# Designing a minibinder for a bacterial Mvd1 C-terminal domain-containing protein

Target sequence: MNDAILIVNDKTKKTGSSTGHALMETNPYASARYHQAHQHVIQLHDVLTLGNMDRFIEIVEQEALTLHALMMASQPGYMLMEGGTLSIVNLIRQFRNDTKIPLCFTLDAGPNVHLLYPDAYKTEIVDLINRELLLFCTSNHFLDDGIGSGPAKVTNQE

Starting binder: MDEKEEFKKLFEEAIKVAEEIIEELEKELKETDDEEEKKKLKDLIVEYKVVLRIINNGYDLLN

Predicted complex (target, then binder):
């Protein structure tokens, strides 16, 4: 399983925990989000234990999109996704539907996109990145983040 | 208040469990010589690190 980082915008938004508090204090969906997040954590453990990749993808992507939806719905609202972020996400979902390759995206609190994919499909995914996804990025390369640290500038880590 | 604090505790427990699972998998990875098993362990470690990132993102919103 690989974790590749696509940098849509490298102007880092170092969001501290105090900004997170403010977002949830004014968010009308906070209670529902707490319940969803709790259920997803329980389900993810079971999904990984049983090896259900389709359900893993479903939960991971829903978590990423819900995080951004909550930010947009807070007061003040935050639009951390950019046009490039949306384009990459839509292309990933289309590619997965067309090829059945278990390509997954996740998002942090920013515009950048993490790709998760099995090693068996590395050639196909690297080809997709280079031909279509890098068009929406600030550079002509992507970062490997196999350790799962945040959106750090990492040169060629596995 | 009780609801927010209750969920904060649940997230703290989930973080601890995920960190313990990752630590156990990393220890097992170091002790395993089978290349097929090593690959499975590496995949699980990456997947649980993604889970940990998701939990931490949610926990940060509570704090």
């Amino acid at each position: 399983m690989n974790d590749a980082i696509l940098i849509v915008n490298d102007k880092t938004k170092k969001t501290g925990s105090s900004t997170g508090h403010a977002l949830m204090e004014t968010n009308p969906y906070a209670s529902a989000r707490y319940h969803q997040a709790h259920q997803h954590v329980i389900q993810l453990h079971d999904v990984l234990t049983l090896g259900n990749m389709d359900r893993f993808i479903e939960i991971v992507e829903q978590e990423a999109l819900t995080l951004h939806a909550l930010m947009m719905a807070s007061q003040p609202g935050y639009m951390l996704m950019e046009g490039g972020t949306l384009s990459i996400v839509n292309l990933i979902r289309q590619f997965r539907n067309d090829t059945k390759i278990p390509l997954c995206f996740t998002l942090d609190a920013g515009p950048n996109v993490h790709l998760l994919y099995p090693d068996a499909y590395k050639t196909e995914i690297v080809d997709l990145i280079n031909r279509e996804l890098l068009l929406f990025c600030t550079s002509n390369h992507f970062l490997d983040d196999g350790i799962g640290s945040g959106p750090a500038k990492v040169t060629n880590q596995e | 208040m009780d609801e927010k604090e209750e969920f904060k505790k649940l997230f703290e427990e989930a973080i601890k469990v995920a960190e313990e699972i990752i630590e156990e998998l990393e220890k097992e990875l170091k002790e395993t010589d089978d290349e097929e098993e090593k690959k499975k362990l590496k995949d699980l470690i990456v997947e649980y690190k993604v889970v940990l990132r998701i939990i931490n993102n949610g926990y940060d919103l509570l704090n």

Nothing here is measured in a lab: every structure and every effect comes from a computational prediction.

## Trial 1: D43Y

What does tyrosine do at position 43, in the binder's second helix?

Prediction: D43Y is expected to reduce affinity. The aspartate rests against target M1 and hydrogen-bonds to its backbone, though it also sits near the like-charged target D119. With tyrosine, the model cannot place the binder reliably, perhaps because the ring is too bulky. The starting design remains the incumbent, the best so far.

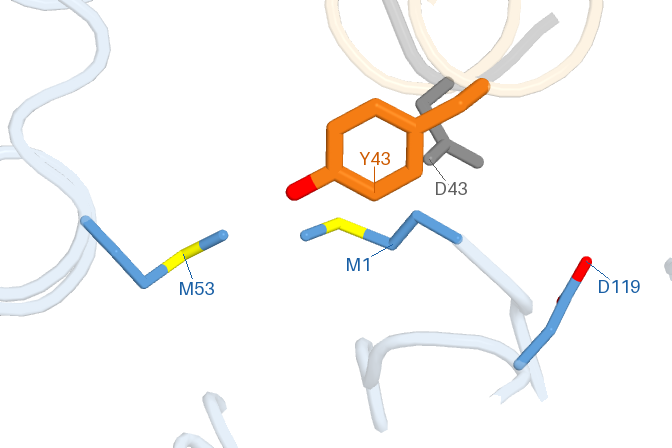
D43Y near target M1 and D119, with the old side chain gray, the new one orange and target residues blue. Dashes in these pictures mark polar contacts in a single prediction; the discussion ignores those that don't recur across predictions.

## Trial 2: E47Y

How does tyrosine fare one turn further along?

Prediction: E47Y comes out behind. Binder E47 lies against target M1, L48 and F56, greasy neighbors that might seem to invite a ring. Yet no dependable complex emerges, so a flexible side chain may fit better. The incumbent stays.

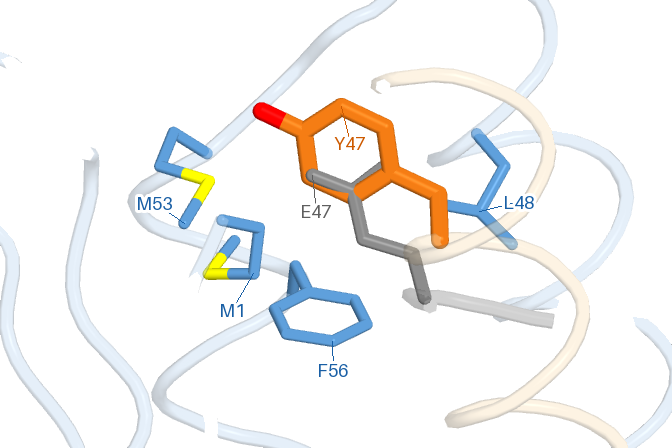
E47Y with target M1, L48 and F56.

## Trial 3: A14Q

What happens when glutamine replaces alanine in the first helix?

Prediction: A14Q is expected to enhance affinity and becomes the incumbent. Alanine only grazes target V41, whereas glutamine lies against it and hydrogen-bonds to target H45, a partner that binder Y48 gives up. Binder R53 also gains a salt bridge to target D108. The longer side chain probably fills unused space.

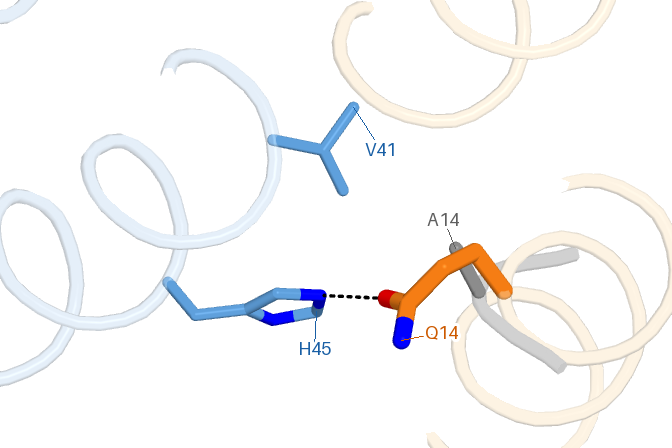
A14Q with target V41 and H45.

## Trial 4: G58P

What about proline late in the second helix?

Prediction: G58P comes out ahead and is carried forward. Glycine has no lasting contact, while the proline ring meets target A37. Proline often disrupts helices, but this near the end, its added surface and rigidity may outweigh that cost. The gain comes despite binder K4 leaving target Y34 and binder R53 losing its new salt bridge.

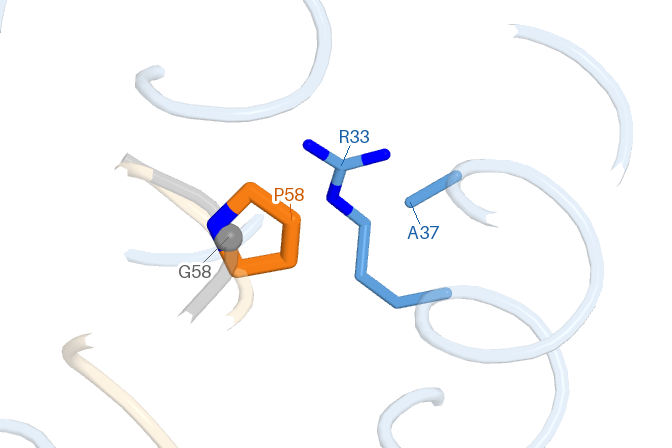
G58P with target R33 and A37.

## Trial 5: Y48R

How does arginine compare with the second helix's Y48?

Prediction: Y48R is expected to reduce affinity sharply. Arginine keeps tyrosine's contact with target L48 and adds a hydrogen bond to target H45. However, binder D43, E47 and V50 lose their contacts with target M1, F56 and V60, respectively. One polar bond apparently cannot pay for looser packing along the helix, and tyrosine stays.

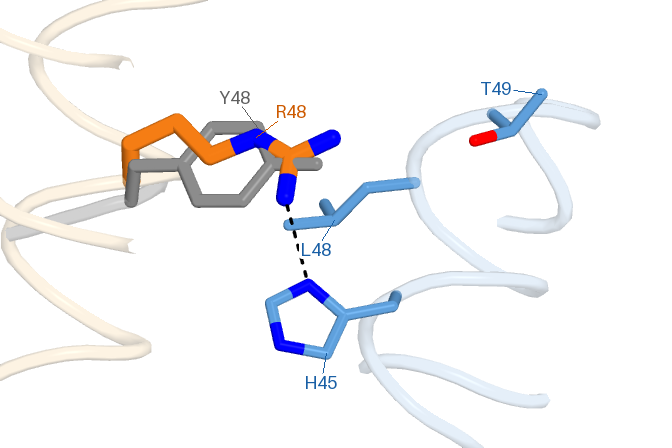
Y48R with target H45, L48 and T49.

## Trial 6: L10K

What does a positive charge do at position 10 of the first helix?

Prediction: L10K comes out about level, leaving the incumbent in place. Lysine's long carbon chain leans on target H38, as leucine does. The binder shifts, and its K4 trades a hydrogen bond with target H21 for contacts with target E25, A30 and S31. Binder F7 loses target H38, and binder Q14 its bond to target H45. These changes seem to cancel.

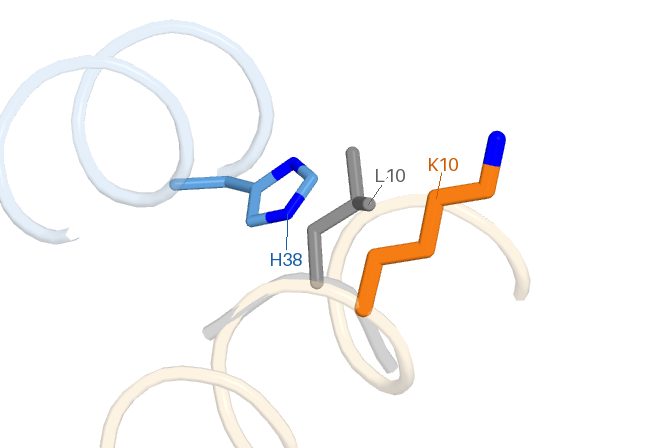
L10K with target H38, the old binder laid onto the new pose.

## Trial 7: L29I and D43F

What follows from pairing isoleucine in the first helix with phenylalanine in the second?

Prediction: The pair falls far behind and is dropped. Position 29 loses a faint contact with target I147. Binder F43 touches target M1 and P118 but cannot make aspartate's hydrogen bond to the M1 backbone. That echoes D43Y, although this trial cannot separate the two mutations.

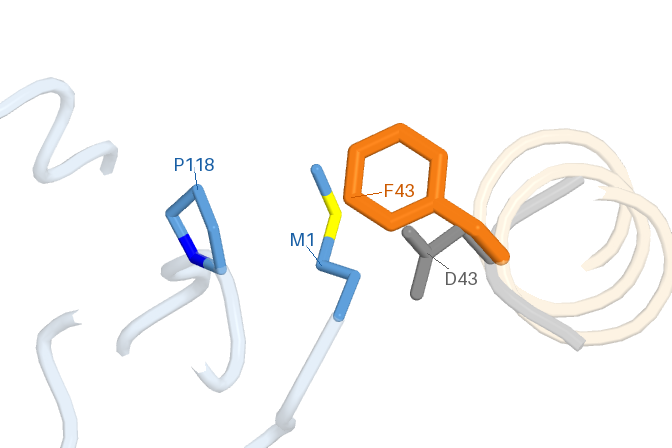
D43F with target M1 and P118.

## Trial 8: K4N

What if asparagine replaces lysine near the start of the first helix?

Prediction: A large drop in affinity is expected, so K4 stays. The lysine forms a salt bridge with target E25 and a hydrogen bond with target H21. Short, neutral asparagine bonds to the backbone of target S31 instead, and the binder shifts. New contacts appear, but binder E3 and Q14 lose their hydrogen bonds to target S31 and H45. Lysine's reach and charge probably help position this helix.

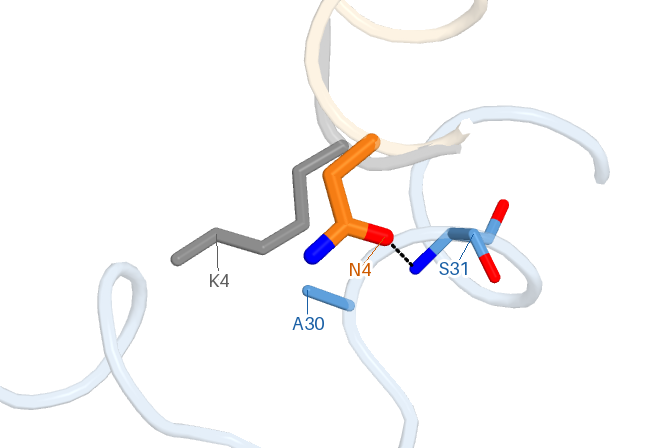
K4N with target A30 and S31, the old binder laid onto the new pose.

## Trial 9: E3N and E47D

What comes of shortening a glutamate in each helix?

Prediction: This variant lands far behind the incumbent, which stands. Binder E3 hydrogen-bonds to target S31 and H35, while binder E47 spans target M1, L48 and F56. After both mutations, the model finds no convincing arrangement. Lost reach at either site could be responsible.

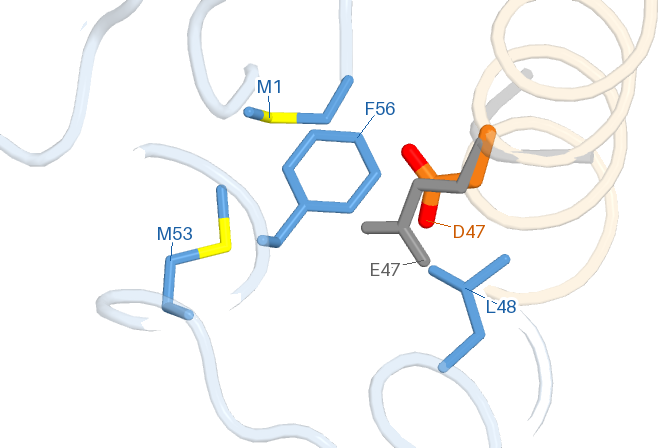
E47D with target M1, L48 and F56.

## Trial 10: L62M

How does methionine do at the end of the second helix?

Prediction: L62M is expected to reduce affinity and is set aside. Both side chains rest on target Y34, and binder K4 even regains contact with that ring. The contacts do not explain the loss.

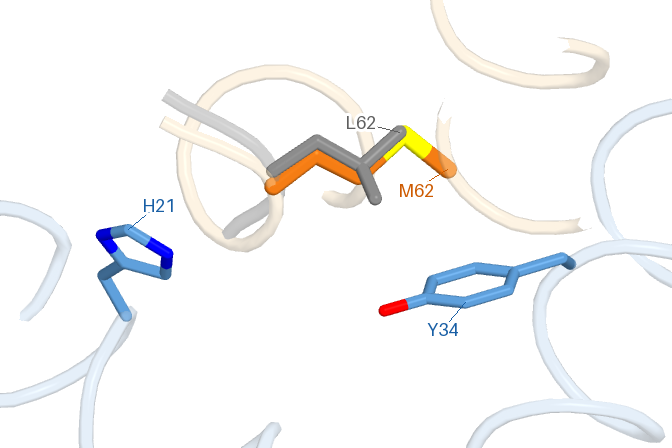
L62M with target H21 and Y34.

## Trial 11: D43N

What happens when position 43 keeps its shape but loses its charge?

Prediction: D43N comes out behind, so aspartate remains. Asparagine preserves the hydrogen bond to the target M1 backbone and removes the like-charge pairing with target D119, but it no longer nestles against M1. Aspartate's fit, possibly helped by attraction to the target's amino terminus, seems to outweigh any repulsion.

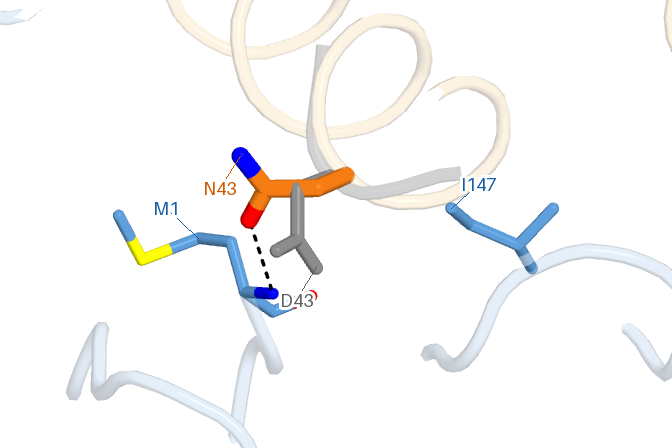
D43N with target M1 and I147.

## Trial 12: K39F

What does an aromatic ring do at position 39 of the second helix?

Prediction: Affinity is expected to fall with K39F, and the incumbent holds. Lysine has no persistent target contact, and phenylalanine merely brushes target D119, a poor partner for a greasy ring. Binder D43 is no longer close to D119, but again that brings no net benefit.

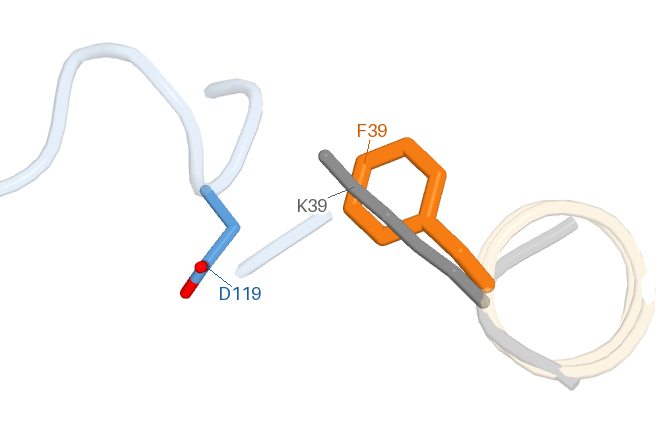
K39F with target D119.

## Trial 13: L61E

How does glutamate compare with leucine near the end of the second helix?

Prediction: L61E is expected to enhance affinity greatly and becomes the incumbent. Leucine sits against target G20, M24 and M71. Glutamate keeps M24, adds target Y34 and forms a salt bridge with target R33, which binder P58 now touches too. Elsewhere, binder K49 replaces K42 and I45 at target I147, and binder K4 loses its bond to target H21. Glutamate likely suits this spot because its carbons can pack while its tip pairs with arginine.

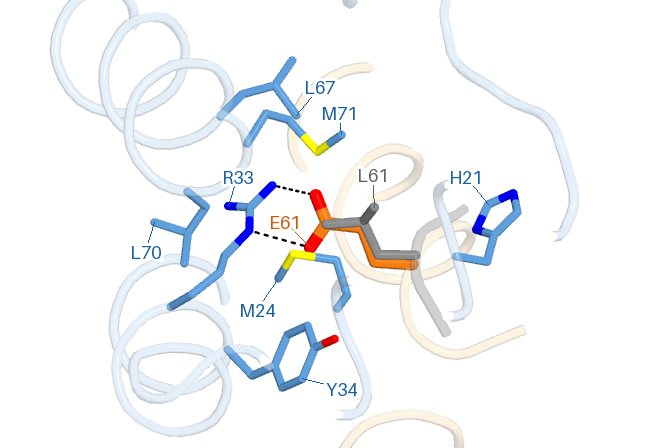
L61E with target H21, M24, R33 and Y34.

## Trial 14: I55E

What does glutamate do at position 55 of the same helix?

Prediction: I55E finishes far behind and is discarded. Isoleucine makes a hydrophobic contact with target V41, and with glutamate the complex has no trustworthy placement. Burying a charge against valine, which cannot compensate for it, is the likely problem.

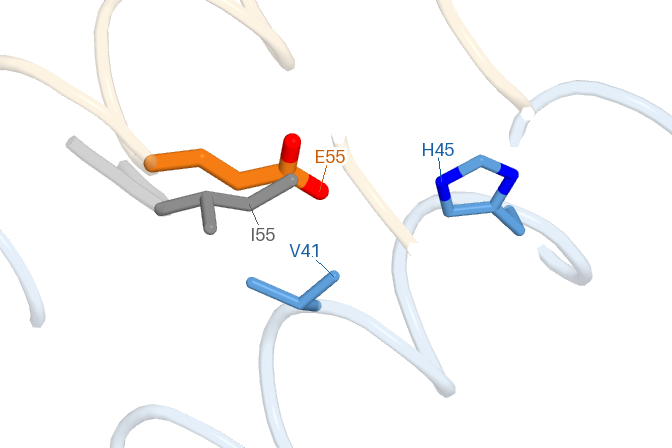
I55E with target V41 and H45.

## Trial 15: L10D and V46I

What results from aspartate in the first helix and isoleucine in the second?

Prediction: Together they are expected to reduce affinity substantially, and neither is kept. Binder D10 still touches target H38, and binder I46 adds target I147 to valine's contact with M1. But the binder shifts: its E3 and Q14 lose hydrogen bonds to target S31 and H45, and its D43 loses packing against target M1. Either mutation could drive this.

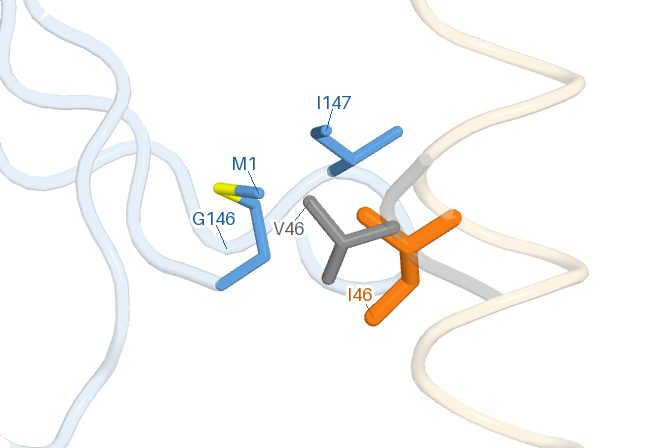
V46I with target M1, G146 and I147.

## Trial 16: V17E and I55A

What about glutamate in the first helix with alanine in the second?

Prediction: The pair comes out ahead, and both enter the incumbent. Binder E17 lies against target H45, which valine hardly reaches, while binder A55 retains only a trace of isoleucine's contact with target V41. Binder Q14 moves its hydrogen bond from H45 to the target H38 backbone, binder Y48 settles against H45, and binder K49 leaves target I147. Neither mutation can be credited alone, but the result suggests that I55E suffers from its charge more than from losing isoleucine.

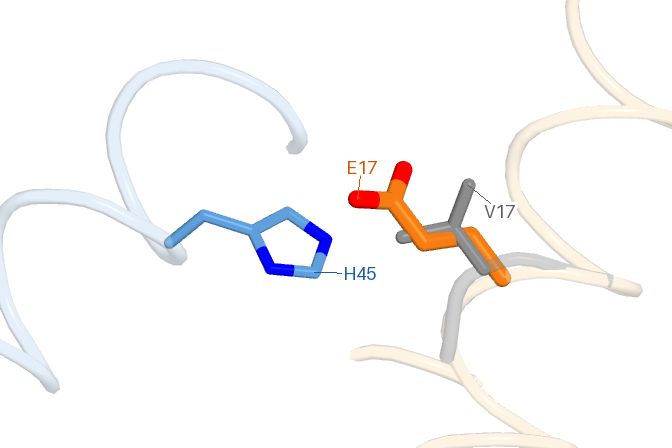
V17E with target H45.

## Trial 17: L10N and E61H

How do asparagine in the first helix and histidine in the second fare together?

Prediction: They trail the incumbent by a wide margin and are dropped. Binder L10 covers target H38, while binder E61 touches target M24 and Y34 and pairs with target R33. The variant yields no reliable binding mode. Histidine cannot supply that salt bridge, a plausible cause, but L10N may contribute.

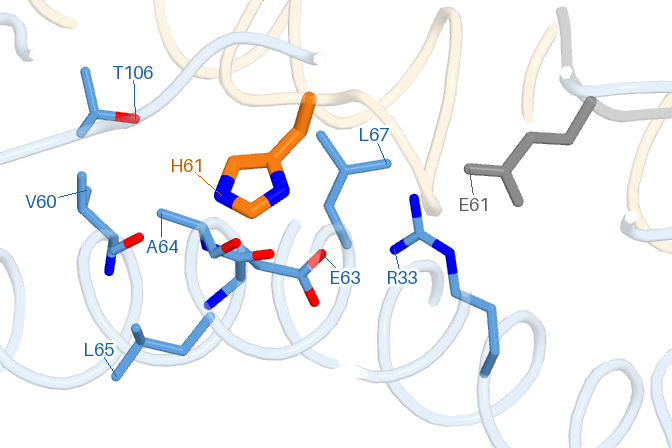
E61H with target R33, V60, E63 and L67, the variant laid onto the earlier design's pose.

## What this target wants from a binder

The best design, from trial 16, carries A14Q, V17E, I55A, G58P and L61E. It comes out far ahead of the start, with a confidently predicted interface.

Final binder: MDEKEEFKKLFEEQIKEAEEIIEELEKELKETDDEEEKKKLKDLIVEYKVVLRIANNPYDELN

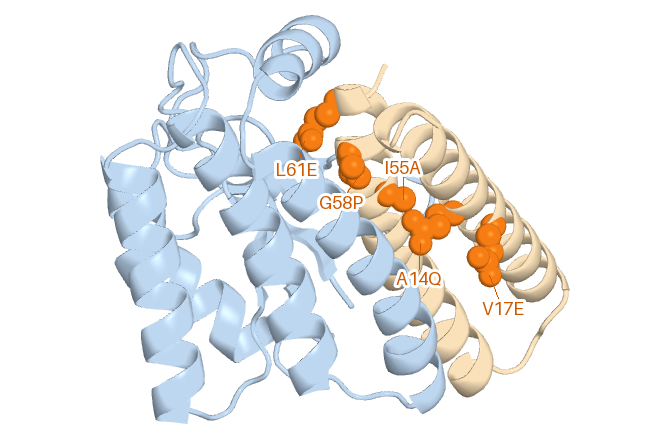
The final complex, with the target pale blue, the binder pale orange and side chains that differ from the start as orange spheres.

Along the binder's first helix, the predictions favor long polar side chains: E3 for target S31 and H35, lysine at 4 for target E25, and glutamine at 14 for target H38 and V41. Binder E17 meets target H45, though it is only tested alongside I55A. Binder F7 and F11 cover target Y34 and its neighbors, and position 10 accepts leucine or lysine against target H38.

On the second helix, they favor keeping aspartate at 43 beside target M1, glutamate at 47 and tyrosine at 48. Binder V50, V51 and I54, never varied, supply hydrophobic contacts with target L44, F56 and V60. Near the end, the preferred residues are proline at 58, leucine at 62 and, above all, glutamate at 61 facing target R33.

The predictions argue against rings at binder positions 39, 43 and 47, arginine at 48, a negative charge at 55 and trading away K4's reach and charge. They also caution that adding a hydrogen bond or removing a repulsion may not pay when nearby packing is lost.